# Mutating a minibinder against bacterial ribonuclease 3

Target, bacterial ribonuclease 3: MDGGLTALQERLKHSFSDTRLLQLALTHRSFSADHNERLEFLGDSVLNLAVSHLLYTRLSALPEGDLSRVRANLVKQDTLHRLALELQLSPLLRLGEGEARSGGPNRPSILADALEALIGAVYLDAGFSAAEALVRRLYESVEINPRMDAVAKDPKTELQEWLQGHKMKLPVYRVAATLGAAHKQTFDVECEVPELGLRERGIGGSRRAGEQAAAAAMLIRLKARGAA

Starting minibinder: SEEAKEELIDQAYYTKSQIRNALKQEKISEEDYEEAYGLQNNFITRAKRPGVEPDVDELIRLYQRFDRFKVRYKQQQEELAQQ

This is the structural model for those sequences.
């Protein structure tokens, strides 16, 4: 069935010299022992490099740590899923019969993986310049906001804002343990959200650094609960 | 739910990026980087499997291990700088 794959190549603005790479990129492990997971692995690296280059060029005033945070947000599954839908990948996926009937064609993880695999396939077929051009075109529709990333990098502040947005009291921090030599201590800090009965730990070379680490761990837990 | 699973996977990818950047920023040893990055990749691969509910506690423990590696490395570098 070349009609759908021909249309996809037009949307990608890339014509595959080796069309087996295109088919492989669209093949989930439920369909075949030959599937897209190795292409996805390769495409992840290619994608990260292309996005790093884009950010380096566009956000020249941001320090490396902030660039890394913005990149992480741009390559997360939610973003890749939306881009995969824009490419209309769902009907072109090769899925096993059970996966296809259970919502697989629209599953975010499957679509995101297929997009990364496609990027890897373009890289193998025509090199980095072709893959980078594809990534640049895909990300034209994606908003990049450096100020939100810079504001959000302080875990204690983010946790406070998350709790206030859910009408909850502030977190409580305490030093649970102090480790190491007298002049080079490590602080093991507990962060508690009393209204939810949750506690998480973090360590740092100062009380404040430990508090930041504990807050970051708590945010992982709270965001997973809030999504449910 | 699928939204909760997707959010957890997104957070796992974010931590994976942080681990990679820690090596580049010289905030973690190469040995500790390889362990943290490998464990994170393994978690992500398992979490993406259909019908699997990702373990939030495991993701938090992986983050905390990564945090411990960074603190240990920073203290080691500070001690060497004082010699």
């Amino acid at each position: 069935m070349d009609g759908g794959l021909t249309a996809l190549q037009e949307r990608l603005k890339h014509s595959f010299s080796d069309t087996r790479l295109l088919q492989l990129a669209l093949t989930h492990r439920s369909f075949s022992a030959d599937h897209n997971e190795r292409l996805e692995f390769l495409g992840d690296s290619v994608l990260n490099l292309a996005v790093s280059h884009l950010l380096y060029t566009r956000l020249s005033a941001l320090p490396e740590g902030d660039l890394s945070r913005v990149r992480a947000n741009l390559v997360k599954q939610d973003t890749l899923h939306r881009l995969a839908l824009e490419l209309q990948l769902s009907p072109l996926l090769r899925l096993g019969e059970g996966e296809a009937r259970s919502g697989g064609p629209n599953r975010p993880s499957i679509l995101a993986d297929a997009l990364e695999a496609l990027i890897g396939a373009v890289y193998l077929d025509a090199g980095f310049s072709a893959a980078e051009a594809l990534v640049r075109r895909l990300y034209e529709s994606v908003e990049i906001n450096p100020r939100m990333d810079a504001v959000a990098k302080d875990p204690k502040t983010e946790l406070q804002e998350w709790l206030q947005g859910h009408k909850m009291k502030l977190p409580v921090y305490r030093v649970a343990a102090t480790l190491g030599a007298a002049h080079k201590q490590t602080f093991d800090v507990e962060c508690e959200v009393p209204e939810l009965g949750l506690r998480e730990r973090g360590i740092g070379g100062s009380r404040r650094a430990g508090e930041q680490a504990a807050a970051a761990a708590m945010l992982i837990r709270l965001k997973a609960r809030g999504a449910a | 739910s699928e939204e909760a699973k997707e959010e957890l996977i997104d957070q796992a990818y974010y931590t994976k990026s942080q681990i990679r950047n820690a090596l580049k920023q010289e905030k973690i040893s190469e040995e500790d980087y390889e362990e943290a990055y490998g464990l994170q990749n393994n978690f992500i691969t398992r979490a993406k499997r259909p019908g699997v509910e990702p373990d939030v506690d495991e993701l938090i423990r992986l983050y905390q291990r990564f945090d411990r590696f960074k603190v240990r490395y920073k203290q080691q570098q500070e001690e060497l700088a004082q010699q």

All structures and binding effects described here were computed, and none was measured.

Candidate 1. With Asp67→Val, predicted binding improved over the starting design. Asp67, in the binder's third helix, had hydrogen-bonded to the backbone of the target's Ile203. Valine instead rested against both Ile203 and Ala213, and this nonpolar patch probably suited a small hydrophobic group better than a charge. The variant became the baseline.

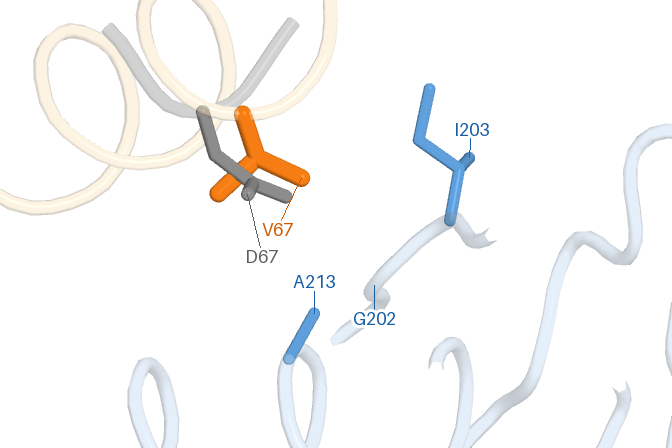
Asp67→Val beside the target's Gly202, Ile203 and Ala213, with the old side chain gray, the new one orange and target residues blue. Here and below, any dashes link polar atoms that lie close in one sampled model; the text goes by what most predictions agree on, which may be fewer bonds.

Candidate 2. By the model's reckoning, the Gln75→His variant bound about as well as the baseline. Farther along the third helix, histidine kept glutamine's hydrogen bond to the target's Thr186 and exchanged a bond to the Lys184 backbone for packing against that residue. The trade appeared even, and Gln75 stayed.

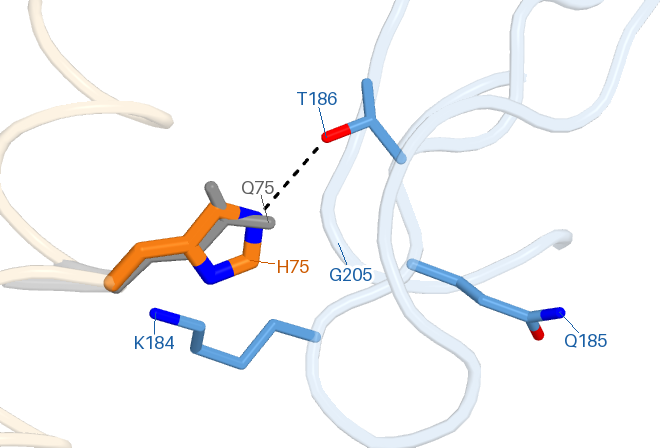
Gln75→His near the target's Lys184, Gln185, Thr186 and Gly205, with the old binder laid onto the new pose.

Candidate 3. For Glu6→Arg, the prediction was essentially unchanged binding. Glu6, in the first helix, had only grazed the target's Gln77 and Pro108. Arginine lay against the target's Ala61 in a shifted pose, and the binder's Gln11 and Val56 gained contacts with the target's Lys223 and Arg221, respectively. These brought no clear benefit, and the baseline stood.

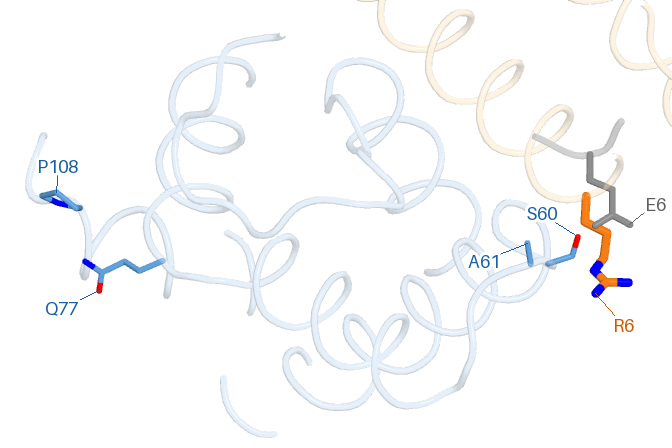
Glu6→Arg with the target's Ser60, Ala61, Gln77 and Pro108.

Candidate 4. In silico, the Leu59→Tyr variant's affinity declined relative to the baseline. Both side chains met the target's Ile220 from the third helix, but with tyrosine the binder's Tyr63 lost the target's Ala217, even as Val56 gained its Arg221. The larger ring may have disturbed the fit between the helices. Leucine was kept.

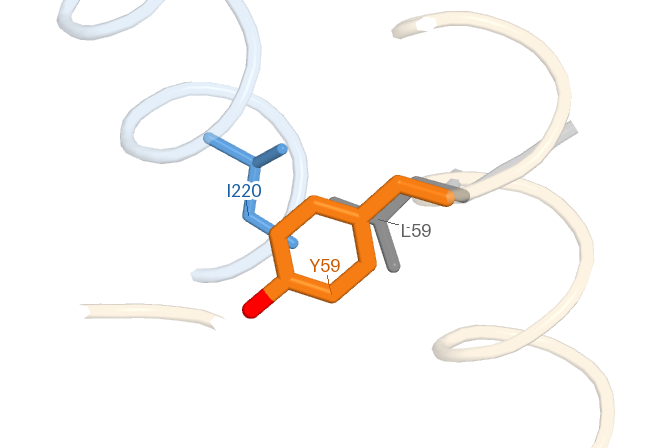
Leu59→Tyr beside the target's Ile220.

Candidate 5. Swapped into the baseline, Asp10→Met boosted predicted binding. Aspartate had hardly reached the target's Gln77, whereas methionine settled against its Pro146. The pose shifted, and the binder's Tyr13 gained contacts along the target's loop at Asn145, Pro146 and Arg147. A flexible hydrophobic side chain on the proline ring plausibly anchored the first helix there. This became the baseline.

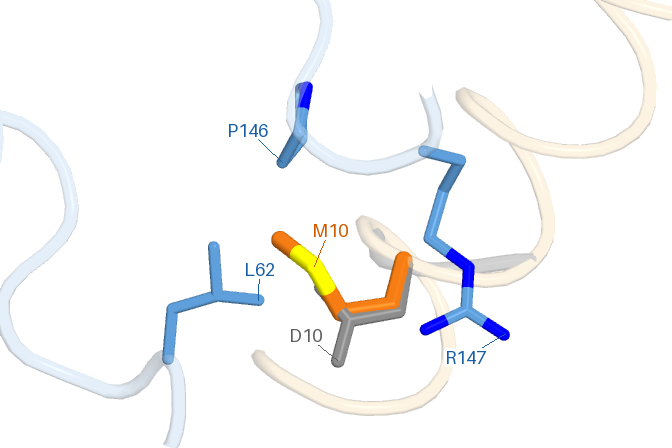
Asp10→Met with the target's Leu62, Pro146 and Arg147, the old binder laid onto the new pose.

Candidate 6. With Ser17→Asp/Arg20→Glu/Gln64→Met/Glu79→Leu, predicted binding suffered badly. Ser17's hydrogen bonds to the target's Asn145 and Arg147 backbone disappeared, as did Gln64's bond to the target's Arg201 backbone and Glu79's salt bridge to its Lys184. Met64 found the target's Ala213, while position 20 had no stable partner either way. The pose moved, pulling the binder's Met10 and Tyr13 off the target's Pro146. The lost polar bonds probably mattered, but no single mutation could be blamed, and none was kept.

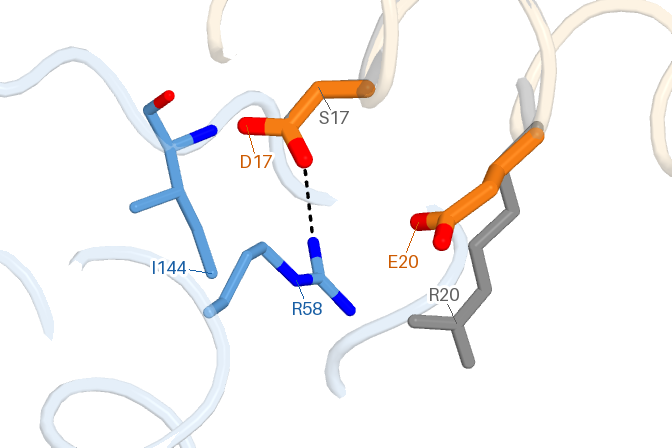
Ser17→Asp/Arg20→Glu near the target's Arg58 and Ile144, with the old binder laid onto the new pose.

Candidate 7. The model judged Glu3→Leu/Tyr13→Ile/Lys16→His/Arg68→Gln a weaker binder than the baseline. Ile13 only brushed the target's Pro146, where tyrosine had spanned Asn145 to Arg147, and His16 lost lysine's salt bridge to the target's Glu143. Leu3 added little, and Gln68 still met the target's Ile203. The binder's Met10, Tyr14 and Ser17 also lost contacts, suggesting a looser hold by the first helix. The baseline was retained.

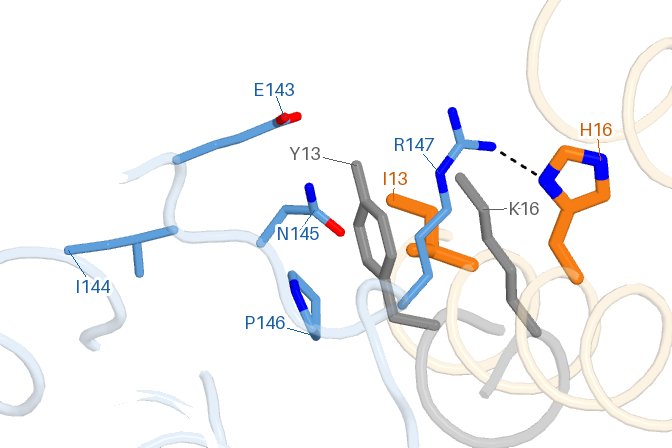
Tyr13→Ile/Lys16→His along the target's loop from Glu143 to Arg147.

Candidate 8. For Glu6→Arg/Met10→Tyr/Tyr13→Ser/Ile60→His, the prediction was far worse binding. The model could not place this variant reliably, so its contacts were unknown. It had altered both Met10 and Tyr13, which lay on the target's Pro146, and Ile60, which met the target's Glu200, Ile220 and Arg221. Disturbing either patch could have been costly, and the set was dropped.

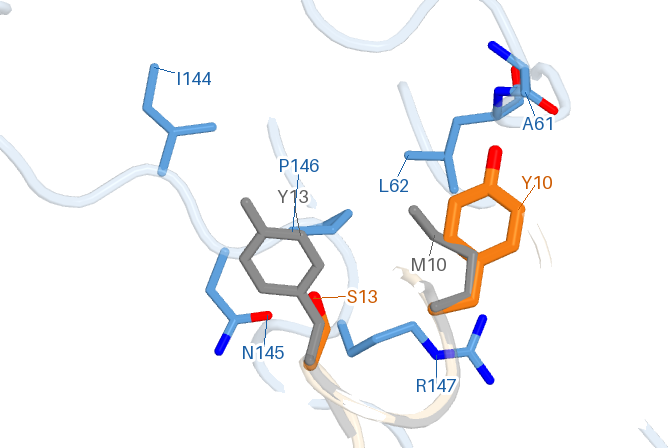
Met10→Tyr/Tyr13→Ser near the target's Ala61, Leu62 and Ile144 to Arg147, with the variant laid onto the earlier design's pose.

Candidate 9. The computed affinity of Met10→Glu/Gln25→Glu/Val67→Gln/Arg68→Glu fell far below the baseline's. Glu10 found no lasting partner, and in the shifted pose the binder's Tyr13 left the target's Asn145 to Arg147 loop. Gln67 kept the target's Ala213 but lost Ile203, which Glu68 still touched; position 25 remained uninvolved. Making positions 10 and 67 polar again probably undid the earlier gains, though this set could not separate the effects. It was discarded.

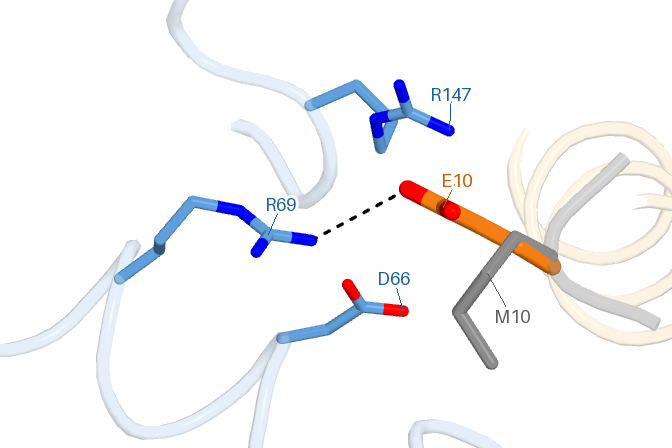
Met10→Glu with the target's Asp66, Arg69 and Arg147, the old binder laid onto the new pose.

Candidate 10. Introduced into the baseline, Ile60→Tyr/Tyr63→Leu/Val67→Ile/Arg68→Leu severely impaired predicted binding and left no trustworthy pose. All four sat in the third helix, where Ile60 and Tyr63 had shared the target's Ile220, Tyr63 had also covered its Ala216 and Ala217, and Val67 and Arg68 had met its Ile203. The replacements were largely hydrophobic, so shape probably mattered as well as nonpolar character. None was kept.

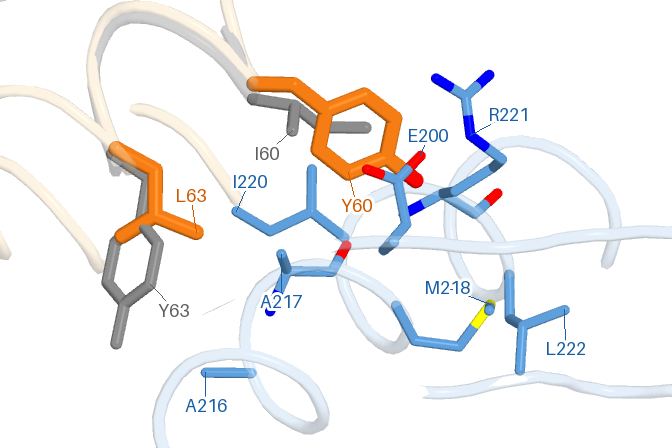
Ile60→Tyr/Tyr63→Leu near the target's Glu200, Ala216, Ala217, Ile220 and Arg221, with the variant laid onto the earlier design's pose.

Candidate 11. With Glu7→Ile/Tyr14→Trp/Gln64→Ile/Arg68→Asn, modelled binding suffered greatly, and the binder's placement was uncertain. Glu7 had touched the target's Lys223, Tyr14 its Arg147 and Ala150, and Arg68 its Ile203. Isoleucine's side chain could not reproduce Gln64's hydrogen bond to the target's Arg201 backbone, but that was only one possible cause. The baseline stood.

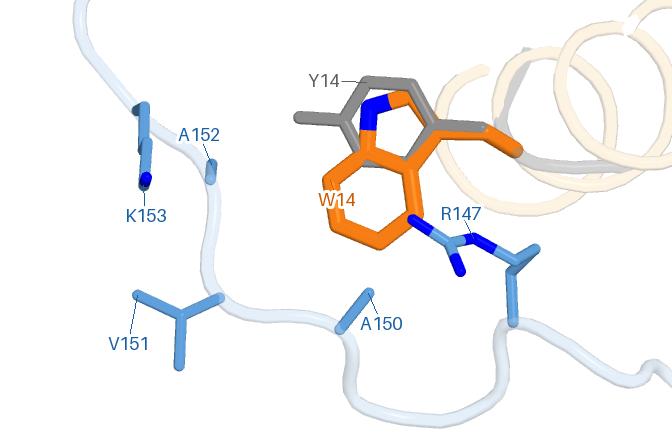
Tyr14→Trp near the target's Arg147 and Ala150 to Lys153, with the variant laid onto the earlier design's pose.

Candidate 12. By the model's reckoning, Ile60→His alone made a far weaker binder, with no dependable pose. Isoleucine had nestled among the target's Glu200, Ile220 and Arg221, whose long side chains offer nonpolar surface even where their tips are charged. A flat, polar ring probably fitted this site poorly. This mutation could have sufficed to explain candidate 8, and Ile60 stayed.

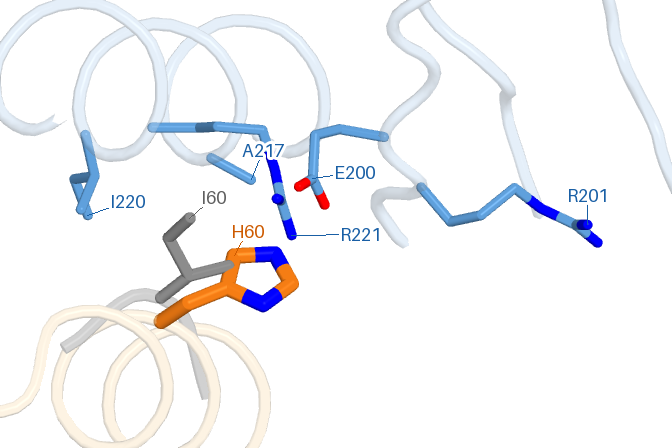
Ile60→His among the target's Glu200, Arg201, Ala217, Ile220 and Arg221.

Candidate 13. For Met10→Gln/Asp57→Tyr/Leu59→Ile/Glu79→Pro, the prediction was much poorer binding, again without a reliable pose. The set removed the acids through which Asp57 and Glu79 had paired with the target's Arg221 and Lys184, and altered the residues lying on its Pro146 and Ile220. Proline may also have disrupted the third helix. The causes could not be separated, and nothing was carried forward.

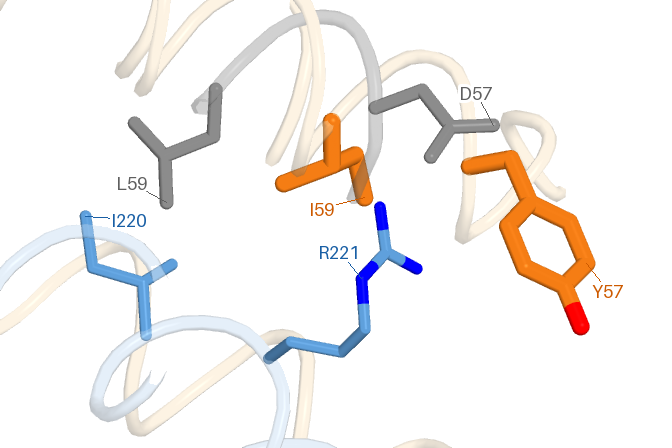
Asp57→Tyr/Leu59→Ile beside the target's Ile220 and Arg221, with the variant laid onto the earlier design's pose.

Candidate 14. In silico, the Lys16→Ile variant's affinity was on par with the baseline. Isoleucine gave up the salt bridge to the target's Glu143 and only skimmed that residue and Asn145. However, the binder's Arg20 took over the salt bridge and its Tyr37 also reached Glu143, which may have compensated. Lys16 was retained.

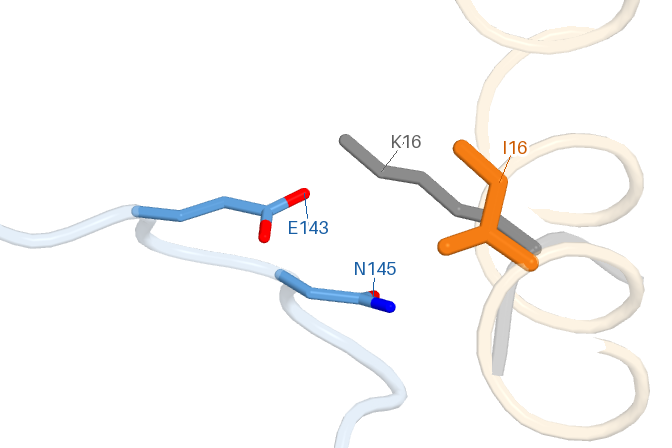
Lys16→Ile with the target's Glu143 and Asn145.

Candidate 15. Placed in the baseline, Glu6→Arg/Gln11→Ser/Tyr14→Glu/Thr15→Ile boosted predicted binding. Arg6 now lay against the target's Leu62 and Pro63 and formed a salt bridge with its Asp66. Ile15 packed against the target's Ile220, which threonine had scarcely reached. Ser11 had less contact with the target's Lys223, and Glu14 kept its Arg147 but lost Ala150. The binder's Glu7 gained a salt bridge to Arg147, Tyr13 traded the target's Asn145 and Arg147 for its Leu59, and Ser17 lost its bond to Asn145. Arg6 had been neutral alone on an earlier baseline, so credit belonged to the set, which became the new baseline.

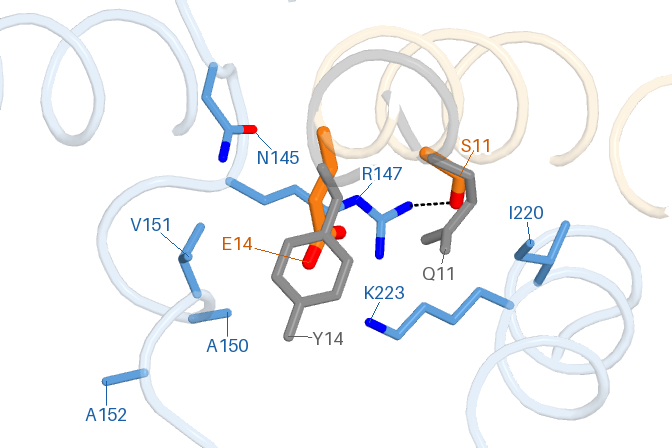
Tyr14→Glu/Gln11→Ser near the target's Asn145, Arg147, Ala150, Ile220 and Lys223.

Candidate 16. With Glu14→Arg, predicted binding was largely unaffected. Arginine still lay against the target's Arg147, though near the like charge of its Lys223. The binder's Glu7 lost its salt bridge to Arg147, while Ser17 bonded to that residue's backbone and Arg6 reached the target's Ala61. These changes may have offset one another, and Glu14 stayed.

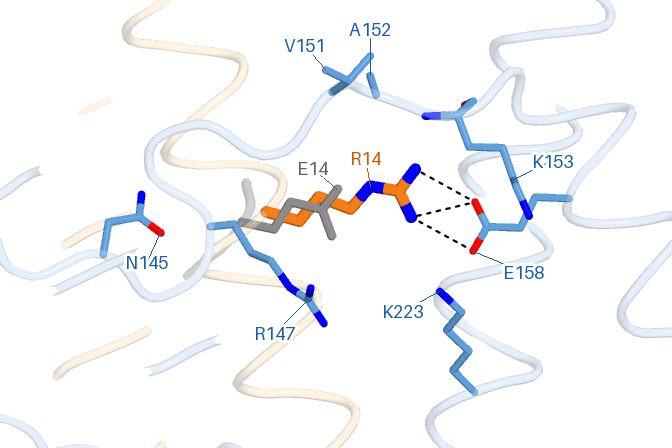
Glu14→Arg with the target's Asn145, Arg147, Lys153, Glu158 and Lys223.

Candidate 17. The model rated the Arg20→Lys variant about as good a binder as the baseline. Both long, positive side chains leaned on the target's Glu143, so the swap changed little. Arg20 was kept.

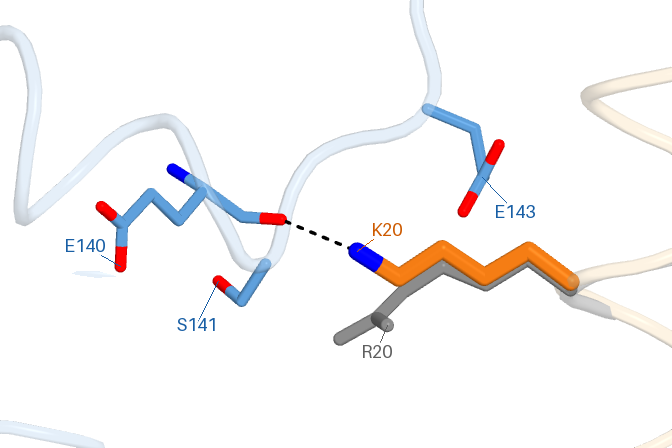
Arg20→Lys near the target's Glu140, Ser141 and Glu143.

The best design was candidate 15, carrying Glu6→Arg/Asp10→Met/Gln11→Ser/Tyr14→Glu/Thr15→Ile/Asp67→Val. It was predicted to bind far better than the starting design, with a confidently modelled interface.

Final sequence: SEEAKRELIMSAYEIKSQIRNALKQEKISEEDYEEAYGLQNNFITRAKRPGVEPDVDELIRLYQRFVRFKVRYKQQQEELAQQ

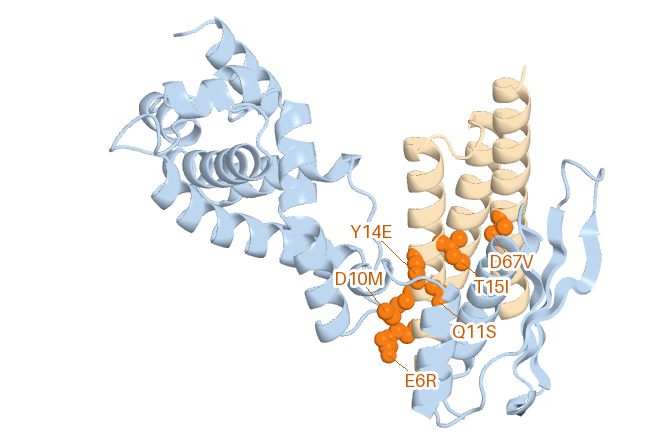
The final complex, with the target pale blue, the binder pale orange and side chains that differ from the start as orange spheres.

The predictions favored a well-fitted, largely nonpolar face on the binder's third helix: Leu59, Ile60 and Tyr63 around the target's Ile220, and a small hydrophobic residue at 67 against its Ile203 and Ala213. On the first helix, they favored a flexible hydrophobic residue at 10 and an aromatic at 13 over the target's Pro146. Ile15 on the target's Ile220 and Arg6 paired with its Asp66 were supported only as part of a set.

The best model also kept Gln64's hydrogen bond to the target's Arg201 backbone and acids at binder positions 7, 57 and 79 facing the target's Arg147, Arg221 and Lys184, though none was tested alone. Binder positions 14, 16, 20 and 75 tolerated the single mutations tried. The predictions argued against tyrosine at 59, histidine at 60 and acids at 10 or 67, and, less directly, against stripping several polar bonds or reshaping the third helix's face all at once.